Client: The target is an ERCC4 domain-containing protein from a Thorarchaeota archaeon.

Target sequence: MPSEYIKTDQLIILRDTREQIRRFDSPYWSQHFKVEDCTLQRGDYSFKYNGVDYSSVFAIEYKRVCELLANIGSDDRDKFKKKISSCAQGTDFYRIVVEGSLAQFVDPLFCGNNIDRFLAFTTIYKWESENRNLKFEFIPDCNLGTTQLFAEMVIYQYIEGFIKYYAR

Starting nanobody: QVQLQESGGGLVEAGGSLRLSCLGSGLASSFNFVGWFRQAPGKEREFVASISLRSGNTNYADSVKGRFTISRDNAKNTVYLQMSSLKPEDTAVYYCAGFRVGRPRVWGQGTQVTVSS

Structure prediction before any mutation:
């Protein structure tokens, strides 16, 4: 049977050098695995495990909710769609982790823009349907200062899940 | 049970080229990846290159990027490692491996590559 736990001493999280927030640097994480800064072809996070680099097949993109709305509802929509389709088609696992809740995403008063929220809502499900290995993952953005911990937890859990269950 | 058979190793002068082959029937039904690893005397076995059997996407160790190319011929059930601009530090036993992420690898017997100066 496969182990229920991965060997975290064999895990290296790959973090794109363009990331402004240095996720996983805290002792809570660094006591278990290493993080390497590098230039990733796709996304903001990937990993190496047991000496093998998986960045060509696994990618996580990180976006703030207002940024996502702007990408969907602006003149850049077609470029953004092509980018995410390319990342999804070029990998086996692609996630866009969104800093902000789905409630914030659909709230017409949030982000201070005129983007049609019904259009934005249906767009993310349409794109997921077109690209089966793509998912938008909205995380809590609460005033308790826990948003970055939730981001780290989601990213880690996707990596752990890929290691444990890929090709099941 | 899938068995992996390497070939193509040998003695080559620095700056030369070799192509290693890894033959295994039913690779895609047993594995998600095929890769090459190498082990120099007194060192641990280290990753060289891999190819996804699903997508054809490749990864390389930094020490071999731009010099080595991994490829696959599905019709022949064979994965290749084209090695160019060889250096004495590339001297090692090269192993083919089939694997899934997080699972034990299935290894070939190994083939010796020796790069003389």
């Amino acid at each position: 049977m496969p182990s229920e736990y991965i060997k975290t001493d064999q895990l290296i999280i790959l973090r794109d050098t363009r990331e402004q927030i240095r996720r996983f640097d805290s002792p809570y994480w660094s006591q278990h695995f290493k993080v390497e800064d590098c230039t990733l072809q796709r996304g903001d996070y990937s990993f190496k495990y047991n000496g093998v680099d998986y960045s060509s097949v696994f990618a996580i993109e990180y976006k703030r909710v207002c940024e996502l709305l702007a990408n969907i509802g602006s003149d850049d929509r077609d470029k953004f769609k092509k980018k995410i389709s390319s990342c999804a088609q070029g990998t086996d696992f692609y996630r866009i982790v969104v800093e902000g809740s789905l409630a914030q995403f659909v709230d017409p008063l949030f982000c201070g823009n005129n983007i049609d929220r019904f259009l934005a809502f249906t767009t993310i499900y349409k794109w997921e349907s077109e690209n089966r290995n793509l998912k938008f993952e909205f995380i809590p953005d609460c005033n308790l200062g826990t948003t970055q911990l939730f981001a780290e937890m989601v990213i880690y859990q996707y990596i752990e899940g890929f290691i444990k269950y890929y090709a099941r | 049970q899938v068995q992996l058979q390497e070939s193509g190793g040998g003695l080559v002068e620095a700056g030369g080229s070799l192509r290693l082959s890894c033959l295994g029937s039913g690779l895609a039904s047993s594995f998600n990846f095929v890769g090459w690893f190498r082990q120099a005397p007194g060192k641990e076995r280290e990753f060289v290159a891999s190819i996804s059997l699903r997508s054809g996407n490749t990864n390389y160790a930094d020490s071999v990027k731009g010099r080595f190319t991994i490829s696959r011929d599905n019709a022949k059930n064979t994965v290749y490692l084209q090695m160019s601009s060889l250096k004495p530090e590339d001297t090692a036993v090269y192993y083919c491996a089939g694997f899934r992420v997080g699972r034990p690898r299935v290894w070939g017997q190994g083939t010796q590559v020796t790069v003389s100066s």

Consultant: All structures and binding effects discussed here are computed predictions, not measurements.

Client: What does V101T in the binder's CDR3 do?

Consultant: It is predicted to destabilize the complex severely, so the starting design remains the baseline. Val101 rests against the target's Phe47, Tyr54, Phe162, Ile163 and Tyr166, whereas the threonine variant cannot be placed reliably. Trading a methyl for a hydroxyl may be costly in this hydrophobic patch, at least in this background.

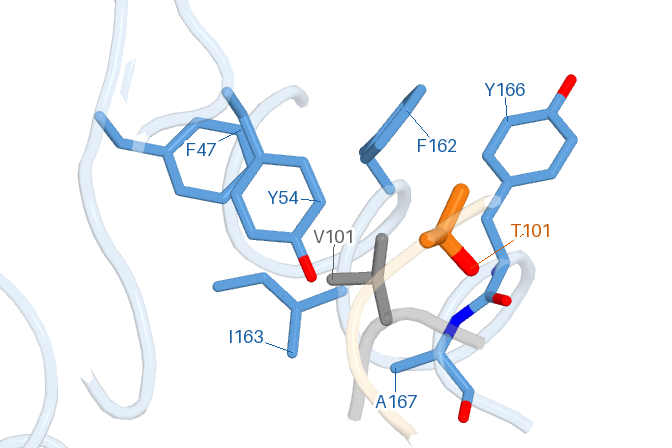
V101T beside target Phe47, Tyr54, Phe162, Ile163 and Tyr166, with the old side chain gray, the new one orange and target residues blue. Throughout, dashed lines are the polar contacts of just the one model drawn; a bond that most other predictions lack is treated as absent in the text.

Client: And N32L/S50Y/V101T, spanning all three CDRs?

Consultant: This variant is more likely to bind, by the model, and becomes the baseline. Leu32 keeps the asparagine's contacts with target Tyr166 and Ala167. Where Ser50 only grazes target Val52, Tyr50 lies against Val52, Asp53 and Val57 and hydrogen-bonds to Ser56 and the Asp53 backbone. Thr101 now fits the hydrophobic patch, touching target Tyr49 instead of Tyr166, and binder Ser52 and Ser55 gain hydrogen bonds to target Asp92. The tyrosine may supply an anchor, but this variant alone cannot assign credit.

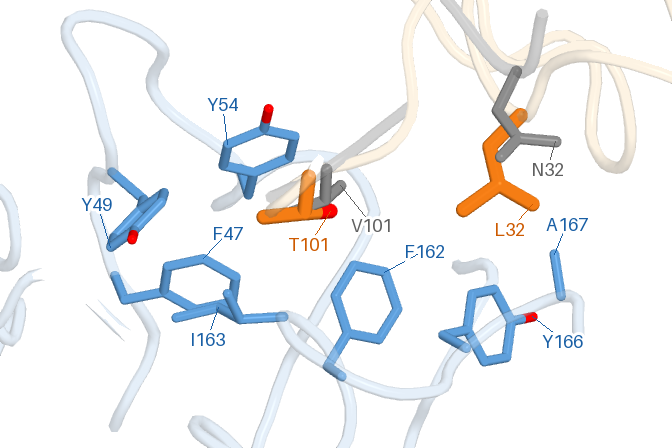
V101T and N32L among target Tyr49, Tyr54, Phe162, Tyr166 and Ala167.

Client: How does N57H/F99I/R105H fare?

Consultant: It is predicted to be highly damaging. In the baseline, CDR2's Asn57 hydrogen-bonds to the target backbone at Ser56 and Gly90. In CDR3, Phe99 leans on target Tyr54 and Arg105 bonds to the backbone of target Asn50. No dependable binding mode emerges, and the blame cannot be divided.

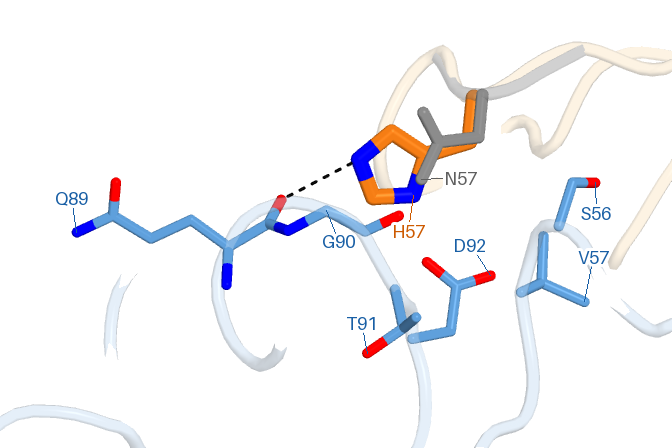
N57H near target Ser56, Gly90 and Asp92.

Client: What about S52R in CDR2?

Consultant: By the model, it is far less likely to bind. Ser52 hydrogen-bonds to target Asp92, and although arginine could pair with that carboxylate, the variant finds no convincing fit. The long side chain may lack room.

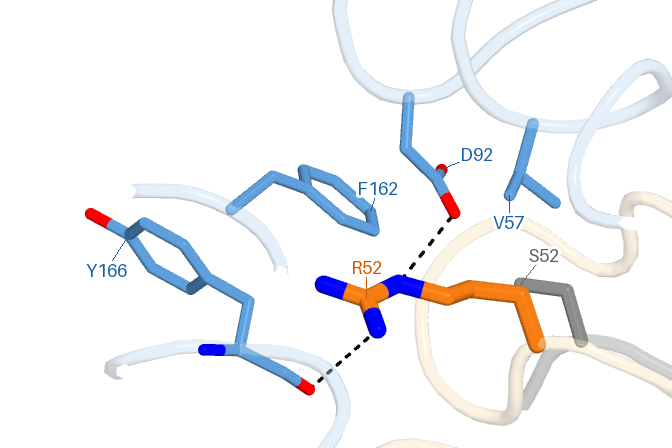
S52R with target Val57, Asp92, Phe162 and Tyr166.

Client: Suppose CDR2 carries a larger ring, Y50W?

Consultant: That is predicted to destabilize the complex greatly. Tyr50 combines packing with hydrogen bonds to the target loop around Asp53 and Ser56, and with tryptophan the binder's placement becomes uncertain. A bulkier ring without the hydroxyl probably matches this loop poorly.

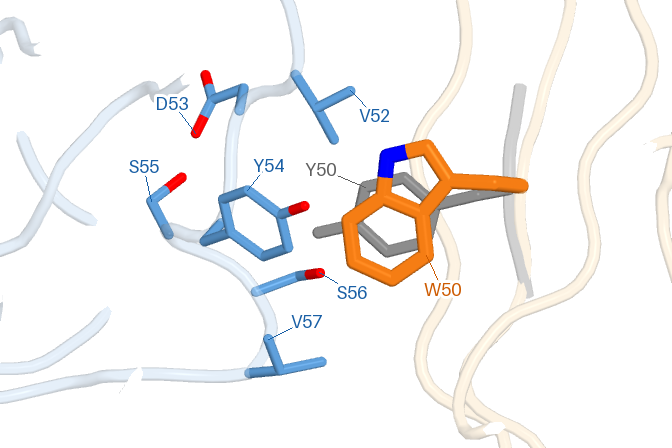
Y50W against the target stretch from Val52 to Val57.

Client: What comes of T58I/F99A/T101V?

Consultant: The combination is predicted to be very damaging. Binder Thr58 bonds to target Ser56 through its backbone, which isoleucine could also do. Alanine, however, removes the ring resting on target Tyr54, while valine returns to the hydrophobic patch. No clear arrangement results; the missing ring is a suspect, but it is not isolated.

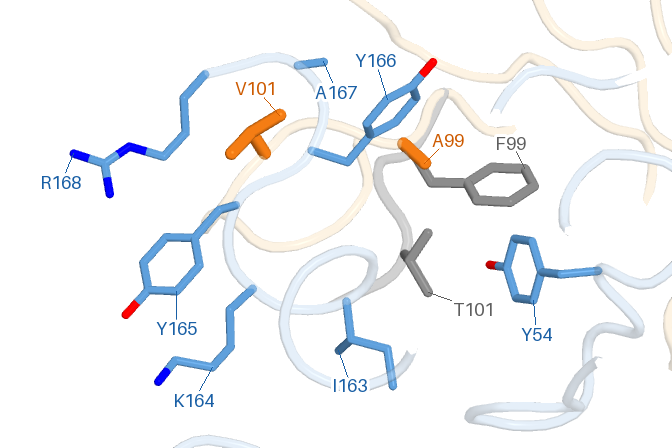
T101V and F99A laid onto the earlier pose, near target Tyr54, Ile163 and Tyr166.

Client: And the reversion Y50S?

Consultant: Binding becomes much less likely, by the model. Serine keeps a hydroxyl but lacks the ring covering target Val52, Asp53 and Val57, and the variant has no trustworthy pose. This isolates Tyr50 as important to the baseline. Taken with tryptophan, it suggests that ring shape and hydroxyl reach both matter.

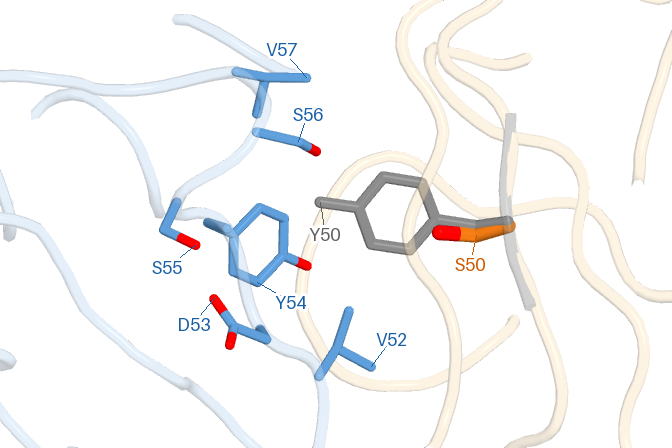
Y50S beside target Val52, Asp53, Ser56 and Val57.

Client: What does S55D in CDR2 do?

Consultant: It is predicted to destabilize the complex sharply. The binder's Ser55 hydrogen-bonds to target Asp92. Aspartate would put one negative charge beside another, which plausibly explains why no firm pose appears.

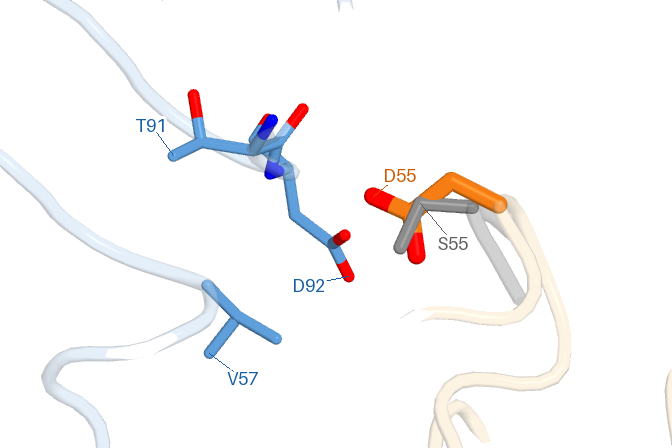
S55D laid onto the earlier pose, near target Val57, Thr91 and Asp92.

Client: How about F33I/S55H/T101Y?

Consultant: These mutations are predicted to be severely damaging. CDR1 loses the ring that touches target Tyr54, Val57 and Phe162, histidine replaces a small partner of target Asp92, and tyrosine adds bulk where Thr101 meets the hydrophobic patch. The complex is too uncertain to show which matters most.

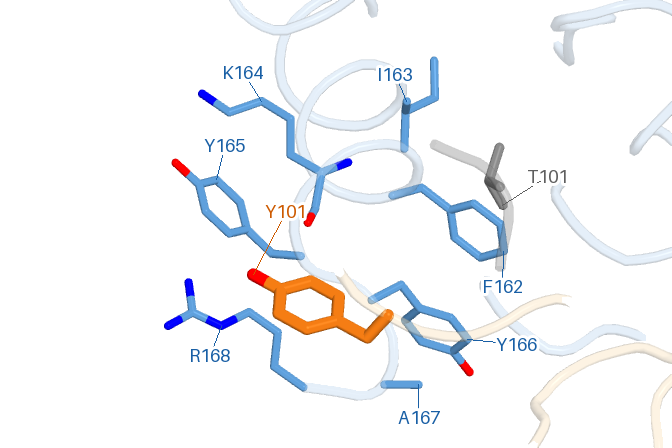
T101Y laid onto the earlier pose, along target Phe162 to Arg168.

Client: What if position 101 is charged, as in T101E?

Consultant: The variant is less likely to bind, by the model. The pose shifts, and Glu101 touches only target Tyr166, perhaps because a carboxylate is hard to bury where threonine sits. Binder Arg54 gains a salt bridge to target Asp92, and Phe99 reaches target Ala167. Meanwhile Leu32 leaves that alanine, Phe33 leaves target Val57, and Tyr50 trades its hydrogen bond with target Ser56 for packing.

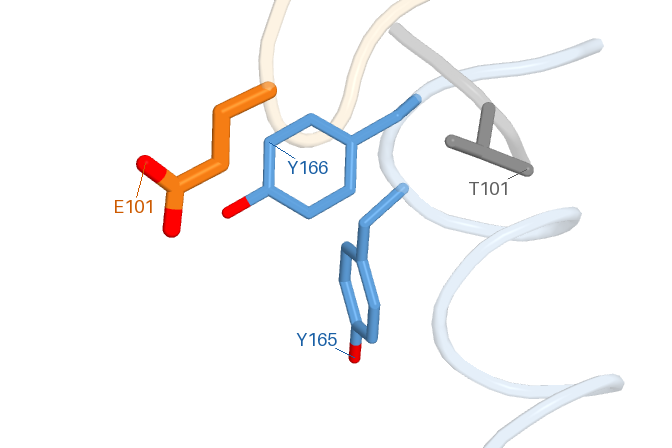
T101E near target Tyr165 and Tyr166, with the old binder laid onto the new pose.

Client: And S52N?

Consultant: It is predicted to be strongly damaging. Asparagine could in principle replace serine's hydrogen bond to target Asp92, yet no credible complex forms. Together with arginine, this suggests the position needs a short side chain as well as a donor.

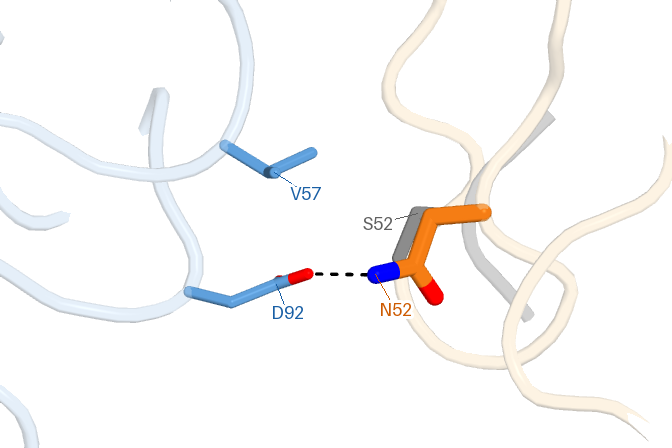
S52N next to target Val57 and Asp92.

Client: What happens with N57P?

Consultant: Proline is predicted to destabilize the complex substantially. It nestles against target Ser56 and Val57 but cannot donate asparagine's hydrogen bonds to the Ser56 and Gly90 backbone, a likely cost. Binder Phe37 also loses target Val52, and Asn59 stops packing against target Ser56. Thr101 gains a bond to the target's Ile163 backbone but parts from target Phe47.

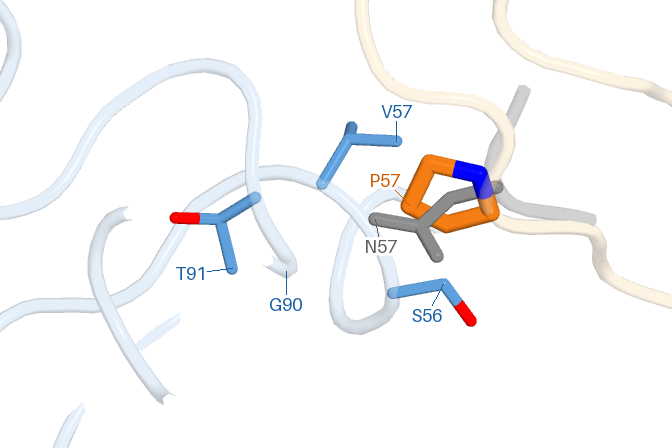
N57P with target Ser56, Val57, Gly90 and Thr91.

Client: What about L32I in CDR1?

Consultant: By the model, this variant is far less likely to bind. Both isomers touch target Tyr166 and Ala167, so local contacts do not explain it. The losses lie in CDR3, where Thr101 leaves target Phe47 and Tyr49, and Gly102 loses a backbone hydrogen bond with target Ile163. Branching nearer the backbone may disturb the neighboring loop.

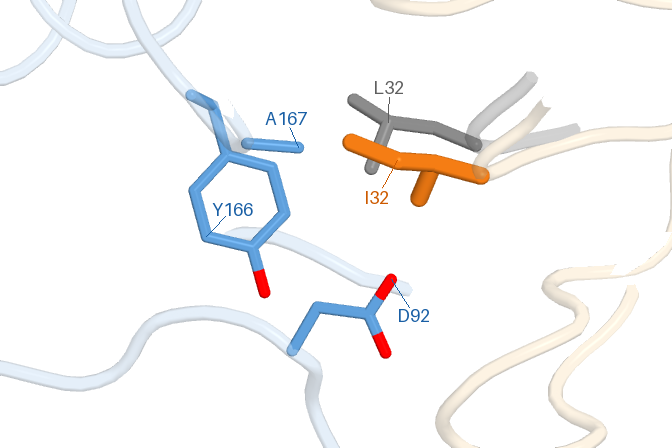
L32I near target Asp92, Tyr166 and Ala167.

Client: How does S52Y/R54V/R105G compare?

Consultant: It is predicted to be highly damaging. It replaces the serine bonded to target Asp92 and the arginine bonded to the target's Asn50 backbone, along with Arg54, which only brushes the target. No reliable pose remains. Crowding at position 52 would fit the earlier variants, though any of the three could contribute.

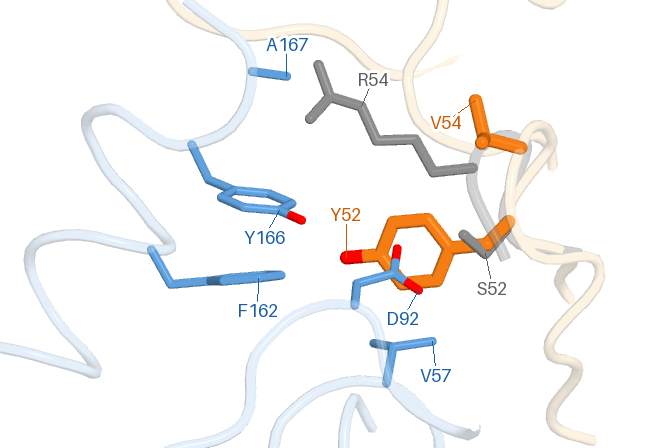
R54V and S52Y laid onto the earlier pose, near target Val57, Asp92 and Tyr166.

Client: And Y50R/S52G/N57I, all in CDR2?

Consultant: Together they are predicted to destabilize the complex drastically. They remove the ring on the target's Val52 loop, the hydroxyl facing its Asp92 and the amide bonded to its Ser56 and Gly90 backbone. The binder has no settled placement, and the individual effects cannot be separated.

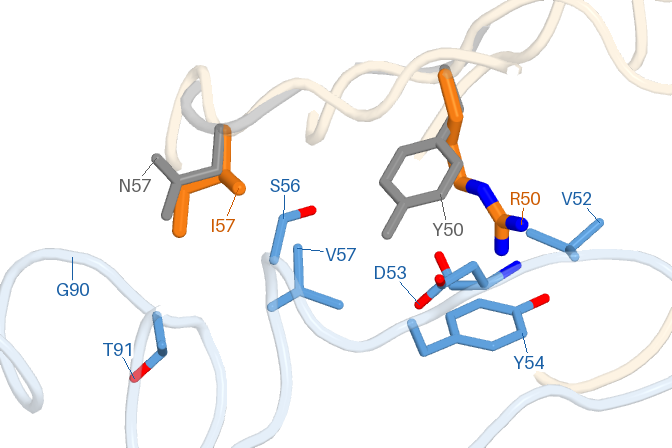
Y50R and N57I laid onto the earlier pose, near target Val52, Asp53, Ser56 and Gly90.

Client: What does P104D in CDR3 do?

Consultant: It is predicted to be advantageous and joins N32L/S50Y/V101T in the baseline. Pro104 has no consistent partner, whereas Asp104 forms a salt bridge with target Arg168. The pose shifts: Arg54 bonds to the target's Ala88 backbone, and Tyr50 packs against target Ser56, moving its hydrogen bond to that residue's backbone. Leu32 loses target Ala167 and Phe33 loses target Val57. The charge pair probably helps, as may freeing the loop from proline.

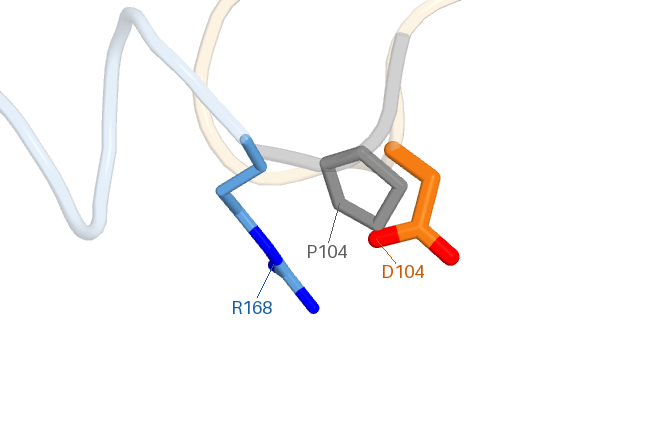
P104D and target Arg168, with the old binder laid onto the new pose.

Client: How about F99Y/T101S/G102T?

Consultant: Binding is much less likely, by the model. In the shifted baseline, Phe99 rests on target Ala167 and Thr101 on target Tyr166, while the Gly102 backbone bonds to target Tyr165 and Arg168. The variant cannot be positioned with confidence. A side chain at 102 might obstruct that close approach, but the other mutations could share responsibility.

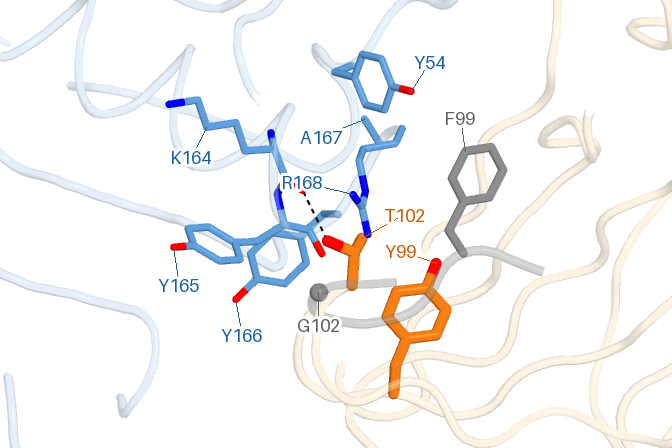
G102T and F99Y near target Tyr54, Tyr165, Ala167 and Arg168.

Client: And N57S?

Consultant: Serine is predicted to stabilize the complex and is carried forward. It keeps asparagine's hydrogen bond to the target's Gly90 backbone and adds packing against target Ser56, while binder Ser55 gains its own bond to that glycine's backbone. A smaller side chain that, unlike proline, still donates a hydrogen bond may let CDR2 sit closer.

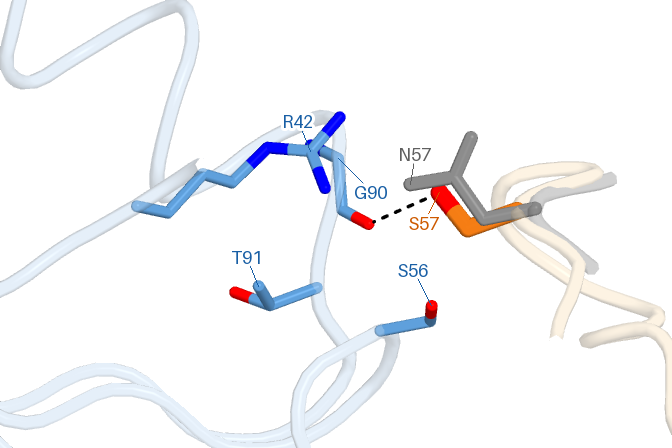
N57S among target Arg42, Ser56, Gly90 and Thr91.

Client: Which design is best overall?

Consultant: N32L/S50Y/N57S/V101T/P104D. By the model, it is far more likely to bind than the start, and its interface is predicted with confidence.

Final sequence: QVQLQESGGGLVEAGGSLRLSCLGSGLASSFLFVGWFRQAPGKEREFVAYISLRSGSTNYADSVKGRFTISRDNAKNTVYLQMSSLKPEDTAVYYCAGFRTGRDRVWGQGTQVTVSS

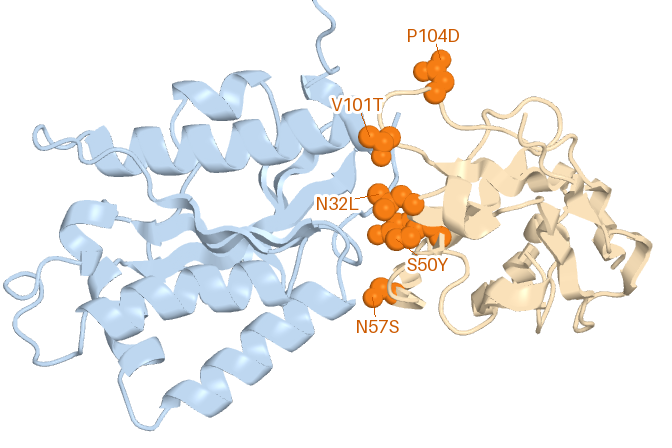
The whole final complex, with the target pale blue, the binder pale orange and side chains that differ from the start as orange spheres.

Client: What does this target want from a binder?

Consultant: The predictions favor tyrosine at binder position 50, packing and hydrogen-bonding along the target loop from Val52 to Val57, with framework Phe37 and Phe47 also covering Val52. Nearby they favor small donors, serines at 52, 55 and 57, facing target Asp92 and the Gly90 backbone, while binder Arg54 pairs with Asp92.

At the target's C-terminal end, they favor binder Leu32 and Thr101 on Tyr166, Phe99 on Ala167, and an acidic residue at 104 opposite Arg168. Threonine at 101 depends on context, since it is predicted to be damaging alone. Binder Gly102 and Arg105 add hydrogen bonds here, though neither is mutated singly.

They disfavor serine or tryptophan at 50, larger residues at 52, negative charge at 55 or 101, proline at 57 and isoleucine at 32.